Mutating a minibinder against a DnaA N-terminal domain-containing protein

The target is a DnaA N-terminal domain-containing protein from Tissierellia.

Target sequence: MTERIDLLLMEIQRIKESIGIIENELKAIKAEEQSTDIDMELLDIWNKAIDIIKKELTEVSFNTWIRDINPIEINDNSFYISVKNDFAQSIVKERYGKLIKNALKIITNKDYNIEVLVEGIDNNTIN

Starting binder sequence: SREERRAEQYRALMSYFERFLERKRRANGGRVSAAEEASDLESFRLMLEEVEEGDEDLDDDFLRALSQ

Predicted structure:
Amino acid sequence: MTERIDLLLMEIQRIKESIGIIENELKAIKAEEQSTDIDMELLDIWNKAIDIIKKELTEVSFNTWIRDINPIEINDNSFYISVKNDFAQSIVKERYGKLIKNALKIITNKDYNIEVLVEGIDNNTIN
Amino acid sequence: SREERRAEQYRALMSYFERFLERKRRANGGRVSAAEEASDLESFRLMLEEVEEGDEDLDDDFLRALSQ
Repeated sequence: MTERIDLLLMEIQRIKESIGIIENELKAIKAEEQSTDIDMELLDIWNKAIDIIKKELTEVSFNTWIRDINPIEINDNSFYISVKNDFAQSIVKERYGKLIKNALKIITNKDYNIEVLVEGIDNNTIN
Repeated sequence: SREERRAEQYRALMSYFERFLERKRRANGGRVSAAEEASDLESFRLMLEEVEEGDEDLDDDFLRALSQ
């Protein structure tokens, strides 16, 4: 009796977990539908800017600092990008900020402020 | 000499990274996770490799500014 009850409780828990997964997937699908066109424009702009930046750098510098940058969003006059760690944030801001800004100006004819975020932590962790 | 110039470049980068670490530790109340530290060190190691290879993008004026 106790063993059978334990098995049923385990099955109930598995069902609850599956419902939670499905609910999260539905939320993600709904969010994607709302932002799909904006994300495609952002990626198109960034990919074109990357092609310009790639021509200005050695292969080593591009692969180290630029290739793995992710575009995040455009908000007002700011172009948000993310990098993998705080040191990369420091280097990209100080060494590559103007290069990125100029490339985006060529592509969009807009003079963006470049905002560099660090992947996986909030904005109030800054150098 | 070339070796002397490279040694100066390494010293400038080490000083910059030490100041970066102090600034980050101060901002985080003296605590930085092992994963964050490892990620920063890997990126710094790659920058040191650019000096070793004589990468044109690491000019002396940029590195001199870092040592200030």

All structures and mutation effects here come from computation, not from experiment.

1. Problem: The starting design is the first baseline, and this round makes Y16F and K24Q in its helix 1. Tyr16 rests against the target's Phe87 and Ile91 and hydrogen bonds to its Ser90 and Glu94, while Lys24 forms a salt bridge with target Asp86. How does the design fare? Solution: Predicted binding is far weaker, and the variant cannot be placed reliably on the target. Losing the hydroxyl, the positive charge or both could be responsible.

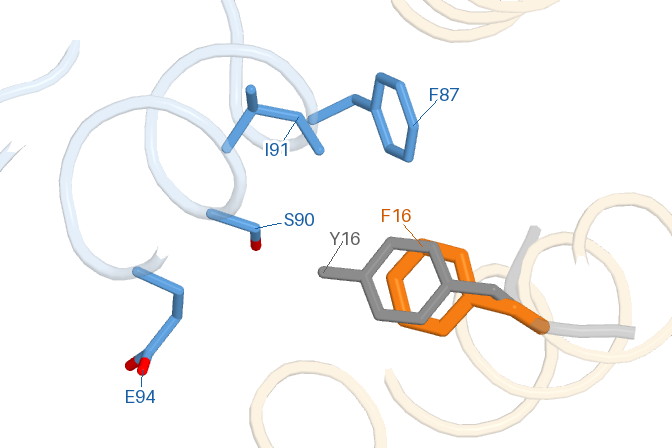
Y16F beside target Phe87, Ser90, Ile91 and Glu94, with the old side chain gray, the new one orange and target residues blue. Throughout, dashed lines are the polar contacts of just the one model drawn; the text counts only contacts that most of the models share.

2. Problem: What follows from F20Y in helix 1 with S39R and E53N in helix 2? Phe20 lies against target Asp86 and Phe87, Ser39 hydrogen bonds to target Asn85, and Glu53 has no lasting contact. Solution: The variant scores far below the baseline, and its binding position is uncertain. A long arginine may not fit where serine meets Asn85, although the other mutations could contribute.

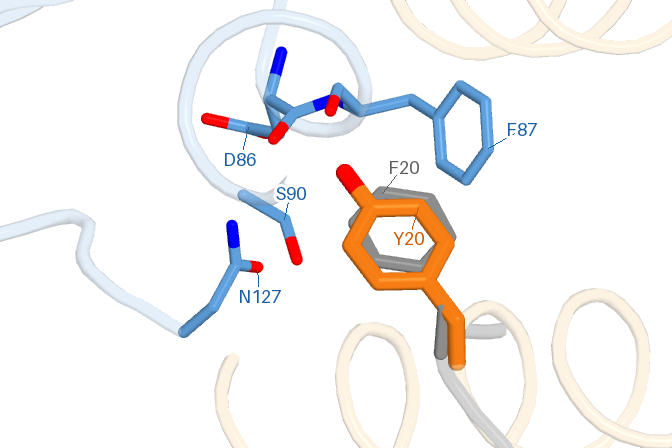
F20Y, overlaid on the baseline's pose, with target Asp86, Phe87, Ser90 and Asn127.

3. Problem: Y16F removes the hydroxyl that bonds to target Ser90 and Glu94, this time alongside E50D and D57E. Glu50, in helix 2, touches the target's Val60, hydrogen bonds to its Trp65 and pairs with its Arg95. Asp57, in the following loop, hydrogen bonds to target Thr58, Ser61 and Arg95. What is the effect? Solution: Predicted binding weakens, and no dependable model of the complex emerges. Both acidic mutations keep the charge but change its reach, which may disturb hydrogen bonds beyond those lost with the hydroxyl.

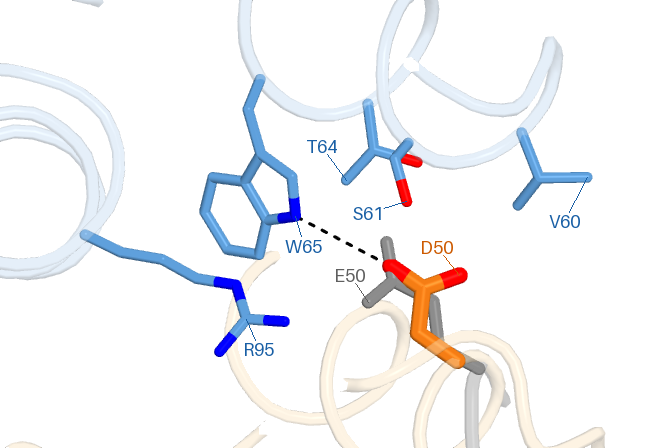
E50D among target Val60, Ser61, Thr64, Trp65 and Arg95.

4. Problem: F20V, E53M and F62Y alter one position in each helix. Phe20 contacts target Asp86 and Phe87, Glu53 has no regular partner, and Phe62 leans on target Arg95. Where does this variant score? Solution: It falls far below the baseline, with no trustworthy placement on the target. Valine is smaller than phenylalanine and less suited to a helix, so it may loosen the packing, but its effect is not isolated.

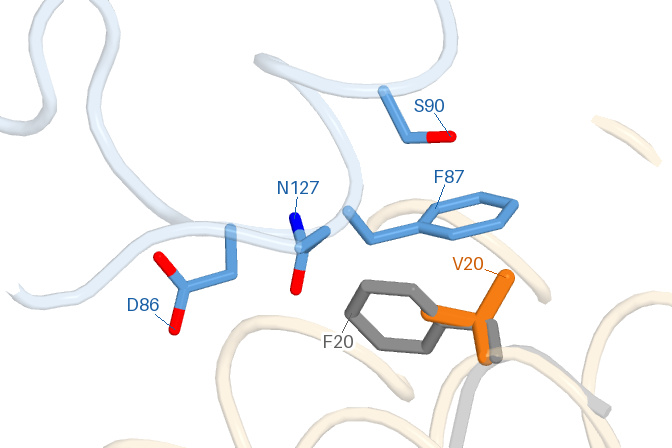
F20V, superimposed on the baseline's pose, near target Asp86, Phe87, Ser90 and Asn127.

5. Problem: Asn28, in helix 1, only grazes target Thr125. Met47, in helix 2, sits against the target's Trp65, Phe87 and Ile91. What do N28H and M47L do? Solution: Predicted binding is stronger, and both mutations enter the baseline. Leu47 keeps the contacts with Trp65 and Phe87, His28 has no consistent partner, and binder Asp55 loses its hydrogen bonds to target Thr58 and Ser61. The contacts do not explain the gain, though the less flexible leucine may be easier to settle against the aromatic rings.

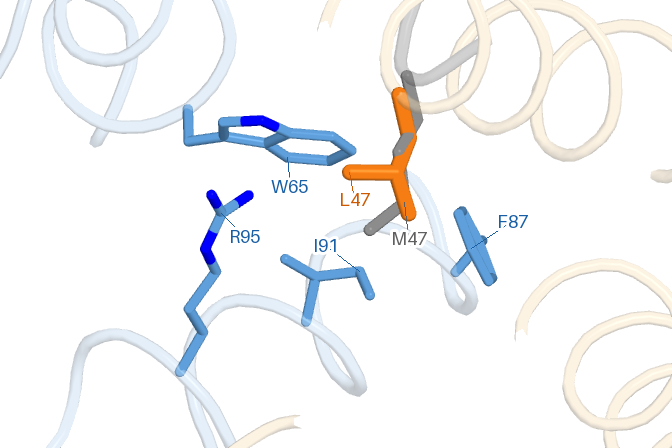
M47L with target Trp65, Phe87, Ile91 and Arg95.

6. Problem: This round combines K24Q with D40Y and E49A in helix 2. Lys24 pairs with target Asp86, and Glu49 has no stable contact. Asp40 hydrogen bonds to the backbone of target Asp86 and Phe87, while lying near the negative charge of Asp86. Which way does the prediction move? Solution: The design scores far below the baseline. Gln24 touches Asp86 without a salt bridge, and Tyr40 bonds to the Asp86 side chain but gives up the backbone bonds. Those bonds may be worth more than relief from charge repulsion.

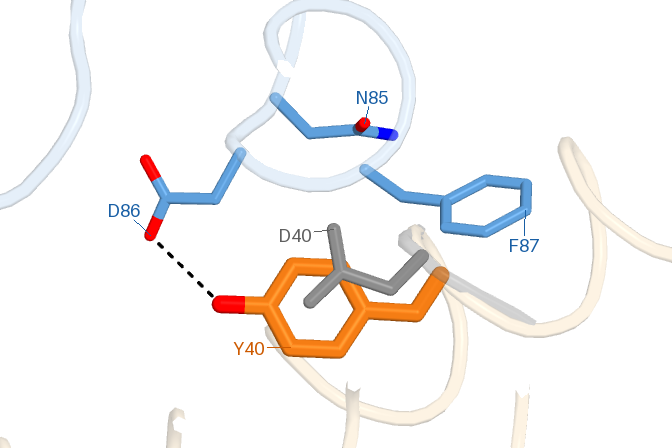
D40Y next to target Asn85, Asp86 and Phe87.

7. Problem: Y16F and F44Y remove a hydroxyl from helix 1 and add one to helix 2. Both original rings touch target Phe87, and Tyr16 also hydrogen bonds to target Ser90. What comes of the exchange? Solution: Predicted binding is weaker. Both new rings still meet Phe87, but the bond to Ser90 is gone and Tyr44 supplies no replacement, which points toward position 16.

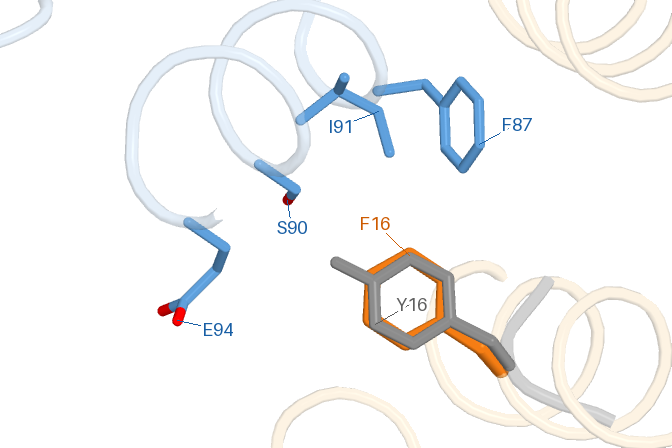
Y16F facing target Phe87, Ser90, Ile91 and Glu94.

8. Problem: What does F44Y do alone, at a ring that lies against target Phe87? Solution: It scores about level with the baseline and is not kept. Tyr44 holds the same contact, and binder Leu47 now reaches target Ile91. The added hydroxyl seems tolerated, which implicates Y16F in round 7.

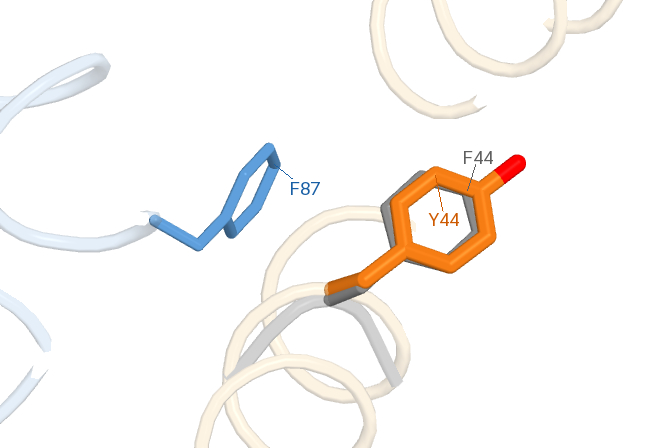
F44Y beside target Phe87.

9. Problem: F44Y now comes with F17W in helix 1 and D55E in the loop. Phe17 and Phe44 both contact target Phe87, while Asp55 just brushes target Thr58 and Val60. How does the combination compare? Solution: It scores above the baseline, and all three mutations carry forward. Trp17 and Tyr44 stay against Phe87, Glu55 skims Thr58, and binder Leu47 gains contact with target Ile91. The broader tryptophan ring may cover Phe87 more fully, but D55E or a joint effect could also account for the gain.

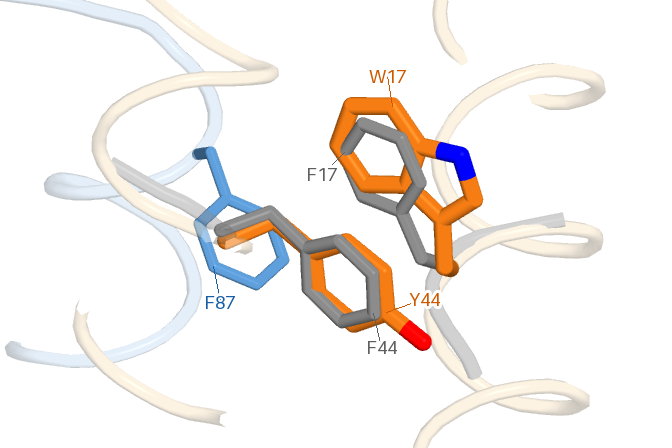
F17W and F44Y with target Phe87.

10. Problem: In helix 2, Asp40 bonds to the backbone of target Asp86 and Phe87, and Leu47 touches target Trp65, Phe87 and Ile91. What happens with D40Y and the reversion L47M? Solution: Predicted binding is much weaker, and the modelled arrangement is too uncertain to give contacts. Both variants carrying Tyr40 have dropped sharply, suggesting that this site prefers the small carboxylate, though restoring methionine may add to the loss.

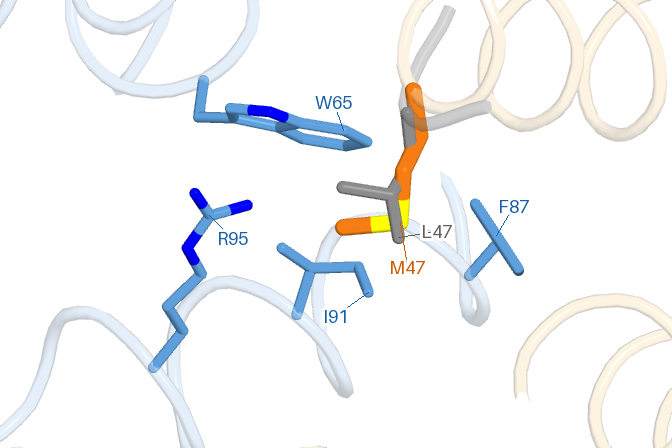
L47M near target Trp65, Phe87, Ile91 and Arg95.

11. Problem: K24Q, on its own, replaces the helix 1 lysine that forms a salt bridge with target Asp86. What is the result? Solution: Predicted binding strengthens, so Gln24 joins the baseline. It hydrogen bonds to Asp86, and binder His28 now does too, while binder Leu47 loses touch with target Ile91. These hydrogen bonds may be worth more than a salt bridge from a flexible lysine, whose charge is costly to draw out of water. K24Q is therefore unlikely to be the main cause of the losses in rounds 1 and 6.

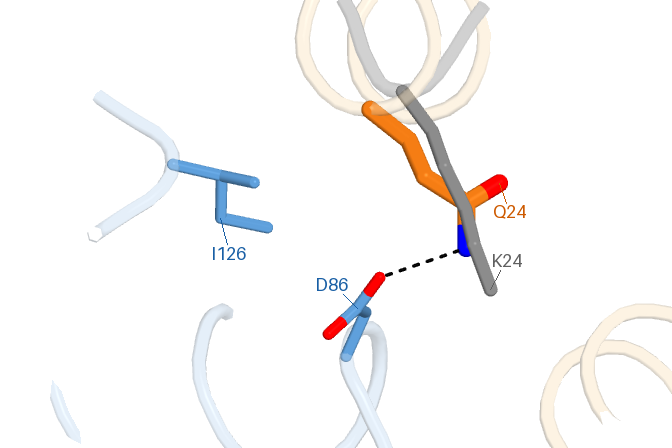
K24Q with target Asp86 and Ile126.

12. Problem: S15G, Y16F and E22A all fall in helix 1. Tyr16 touches target Phe87 and Ile91 and hydrogen bonds to the side chain and backbone of target Ser90, whereas Ser15 and Glu22 have no persistent contacts. How does the variant score? Solution: It comes in below the baseline. Phe16 keeps the packing but cannot bond to Ser90, and binder Arg23 loses its own bond to that serine. Glycine may also make the helix less stable.

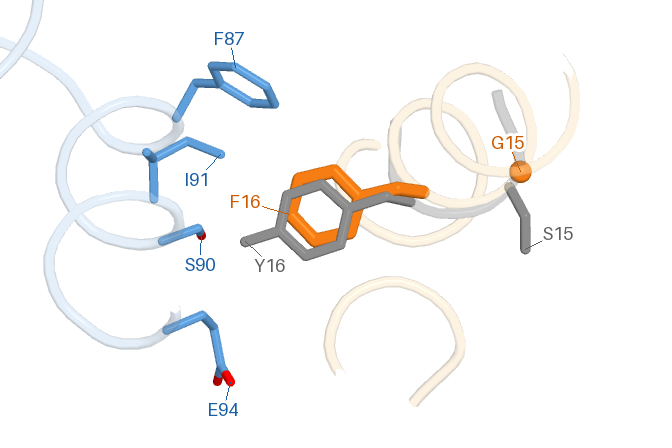
Y16F and S15G, shown with target Phe87, Ser90, Ile91 and Glu94.

13. Problem: What if Y16F comes with L21M in helix 1 and E49A in helix 2? Of the original residues, only Tyr16 steadily engages the target, at Phe87, Ser90 and Ile91. Solution: Predicted binding is far weaker. Phe16 retains only Phe87, and the binder's Arg23 and His28 lose their hydrogen bonds to target Ser90 and Asp86, respectively. One of the accompanying mutations may shift how the helices sit, compounding the loss of the hydroxyl.

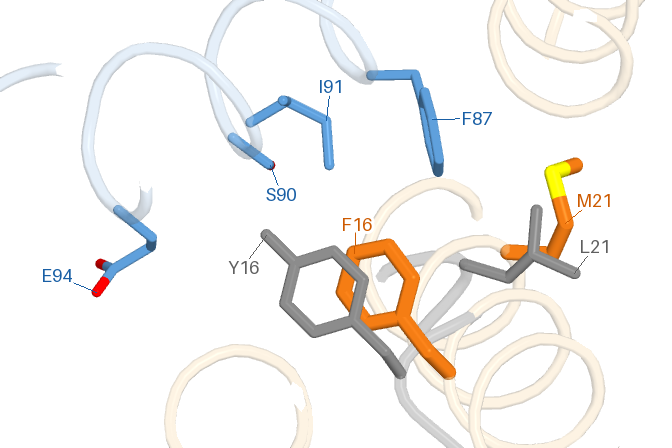
Y16F and L21M, shown with target Phe87, Ser90, Ile91 and Glu94.

14. Problem: M14R changes a helix 1 residue with no settled target contact, and Y16F changes the ring that bonds to target Ser90. How does the pair perform? Solution: The design scores below the baseline. Arg14 finds no partner, Phe16 lies against target Phe87, Ser90 and Ile91, and binder Phe62 reaches target Glu94. The added packing apparently cannot replace the bonds to Ser90 lost from binder positions 16 and 23.

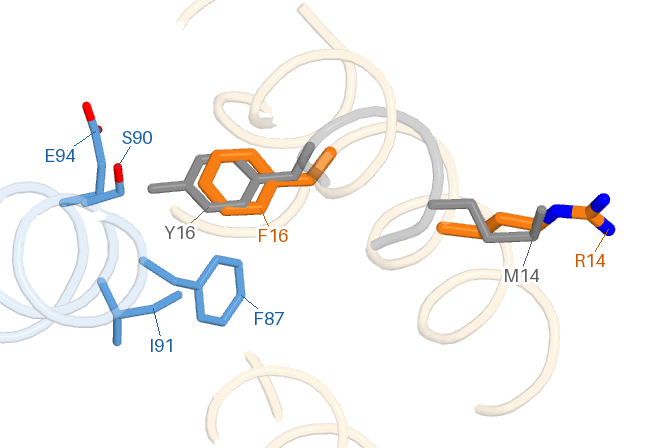
Y16F and M14R, shown with target Phe87, Ser90, Ile91 and Glu94.

15. Problem: Y16F, at the contact with target Ser90, is joined by L41R and R45Q, at helix 2 positions that do not regularly meet the target. What changes? Solution: Predicted binding is weaker. Neither Arg41 nor Gln45 engages the target, and the interface shifts just as in round 14, suggesting that the shared Y16F drives both results.

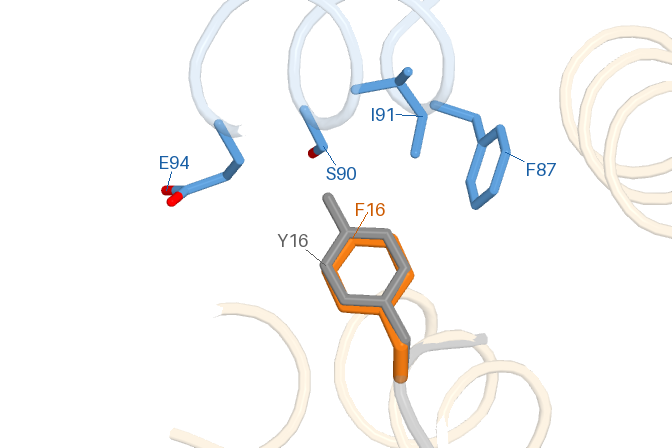
Y16F among target Phe87, Ser90, Ile91 and Glu94.

16. Problem: How does Y16F fare alone, given that Tyr16 touches target Phe87 and Ile91 and bonds to target Ser90? Solution: It scores below the baseline. Phe16 touches all of those residues and binder Phe62 picks up target Glu94, but neither position 16 nor binder Arg23 bonds to Ser90. This isolates the hydroxyl, which probably both grips Ser90 and helps hold the geometry that Arg23 needs.

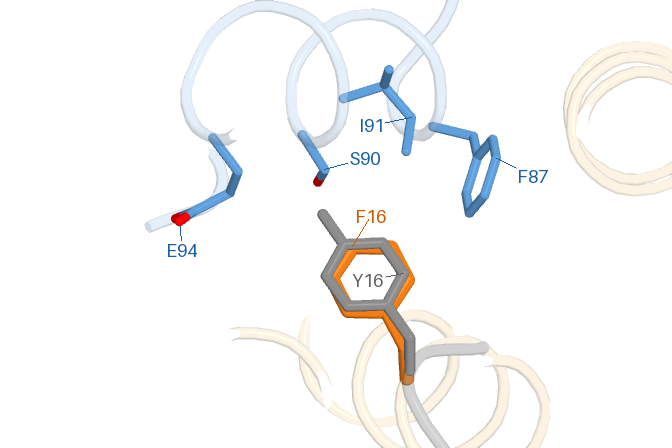
Y16F beside target Phe87, Ser90, Ile91 and Glu94.

17. Problem: Arg11, in helix 1, makes no sustained contact with the target. What does R11A do? Solution: Predicted binding is essentially unchanged, and the baseline stays. Ala11 also has no partner, so the interface appears not to need a long, charged side chain here.

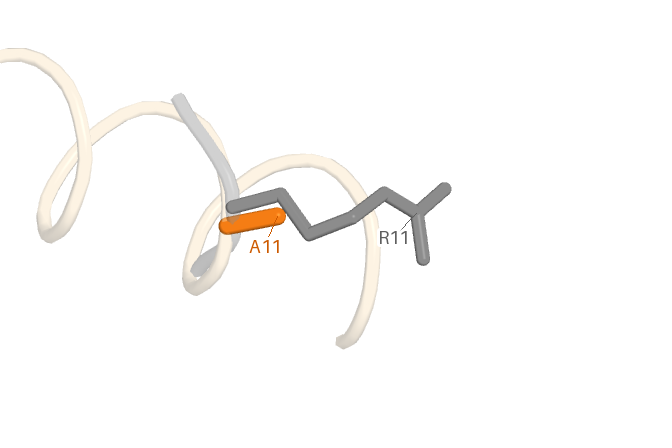
R11A, with no target residue near enough to draw.

18. Problem: What is the effect of S67A, near the end of helix 3, where Ser67 has no steady partner on the target? Solution: The variant scores about the same as the baseline and is not adopted. Ala67 gains no contact, so this hydroxyl seems to matter little to the interface.

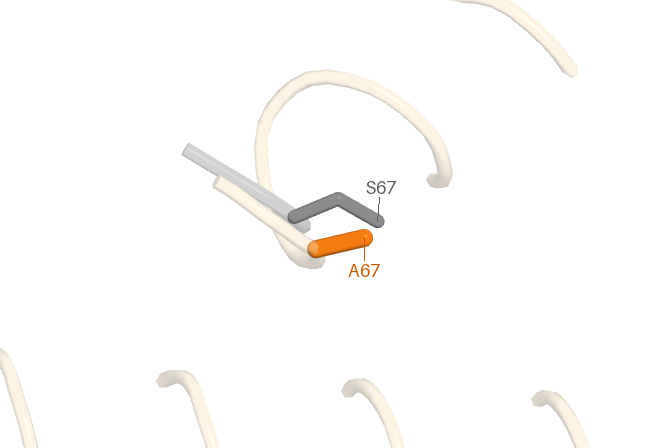
S67A, with no target residue within drawing range.

The best design overall is the baseline set in round 11, carrying F17W, K24Q, N28H, F44Y, M47L and D55E. Its predicted binding is far stronger than that of the start, and its interface is modelled with confidence.

Final sequence: SREERRAEQYRALMSYWERFLERQRRAHGGRVSAAEEASDLESYRLLLEEVEEGEEDLDDDFLRALSQ

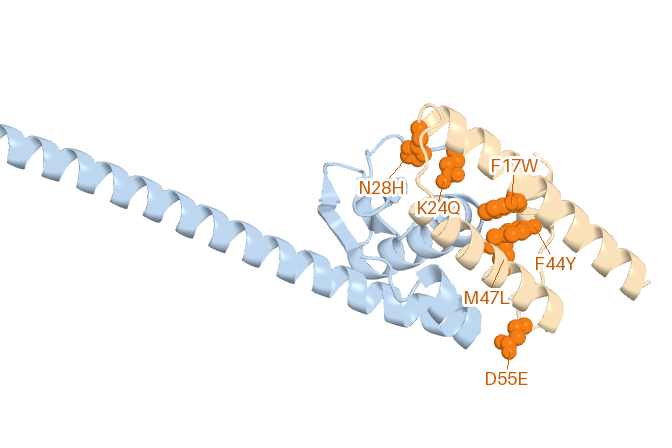
The final complex, with the target pale blue, the binder pale orange and side chains that differ from the start as orange spheres.

The predictions favor a binder that surrounds target Phe87 with aromatic and hydrophobic side chains, here Tyr16, Trp17, Phe20, Tyr44 and Leu47, the last also touching target Trp65. Position 44 accepts phenylalanine or tyrosine. Trp17 and Leu47 each arrive in a favorable combination, so their individual worth is uncertain.

Around this patch, the predictions favor well-placed hydrogen bonds. Single mutations support tyrosine at binder position 16, for target Ser90, and glutamine at 24, which joins binder His28 in bonding to target Asp86. The final model also has binder Asp40 holding the backbone of target Asp86 and Phe87, and the small binder residues Ser39 and Ser43 bonding to target Asn85. Farther along, binder Glu50 bonds to target Ser61 and Trp65, and binder Glu56 pairs with target Arg95.

The clearest thing to avoid is removing the hydroxyl of binder Tyr16. The predictions also disfavor variants with tyrosine at 40, arginine at 39, valine or tyrosine at 20, or acids of altered length at 50 and 57, although these appear only alongside other mutations. Alanine at binder position 11 or 67, away from the target, makes little predicted difference.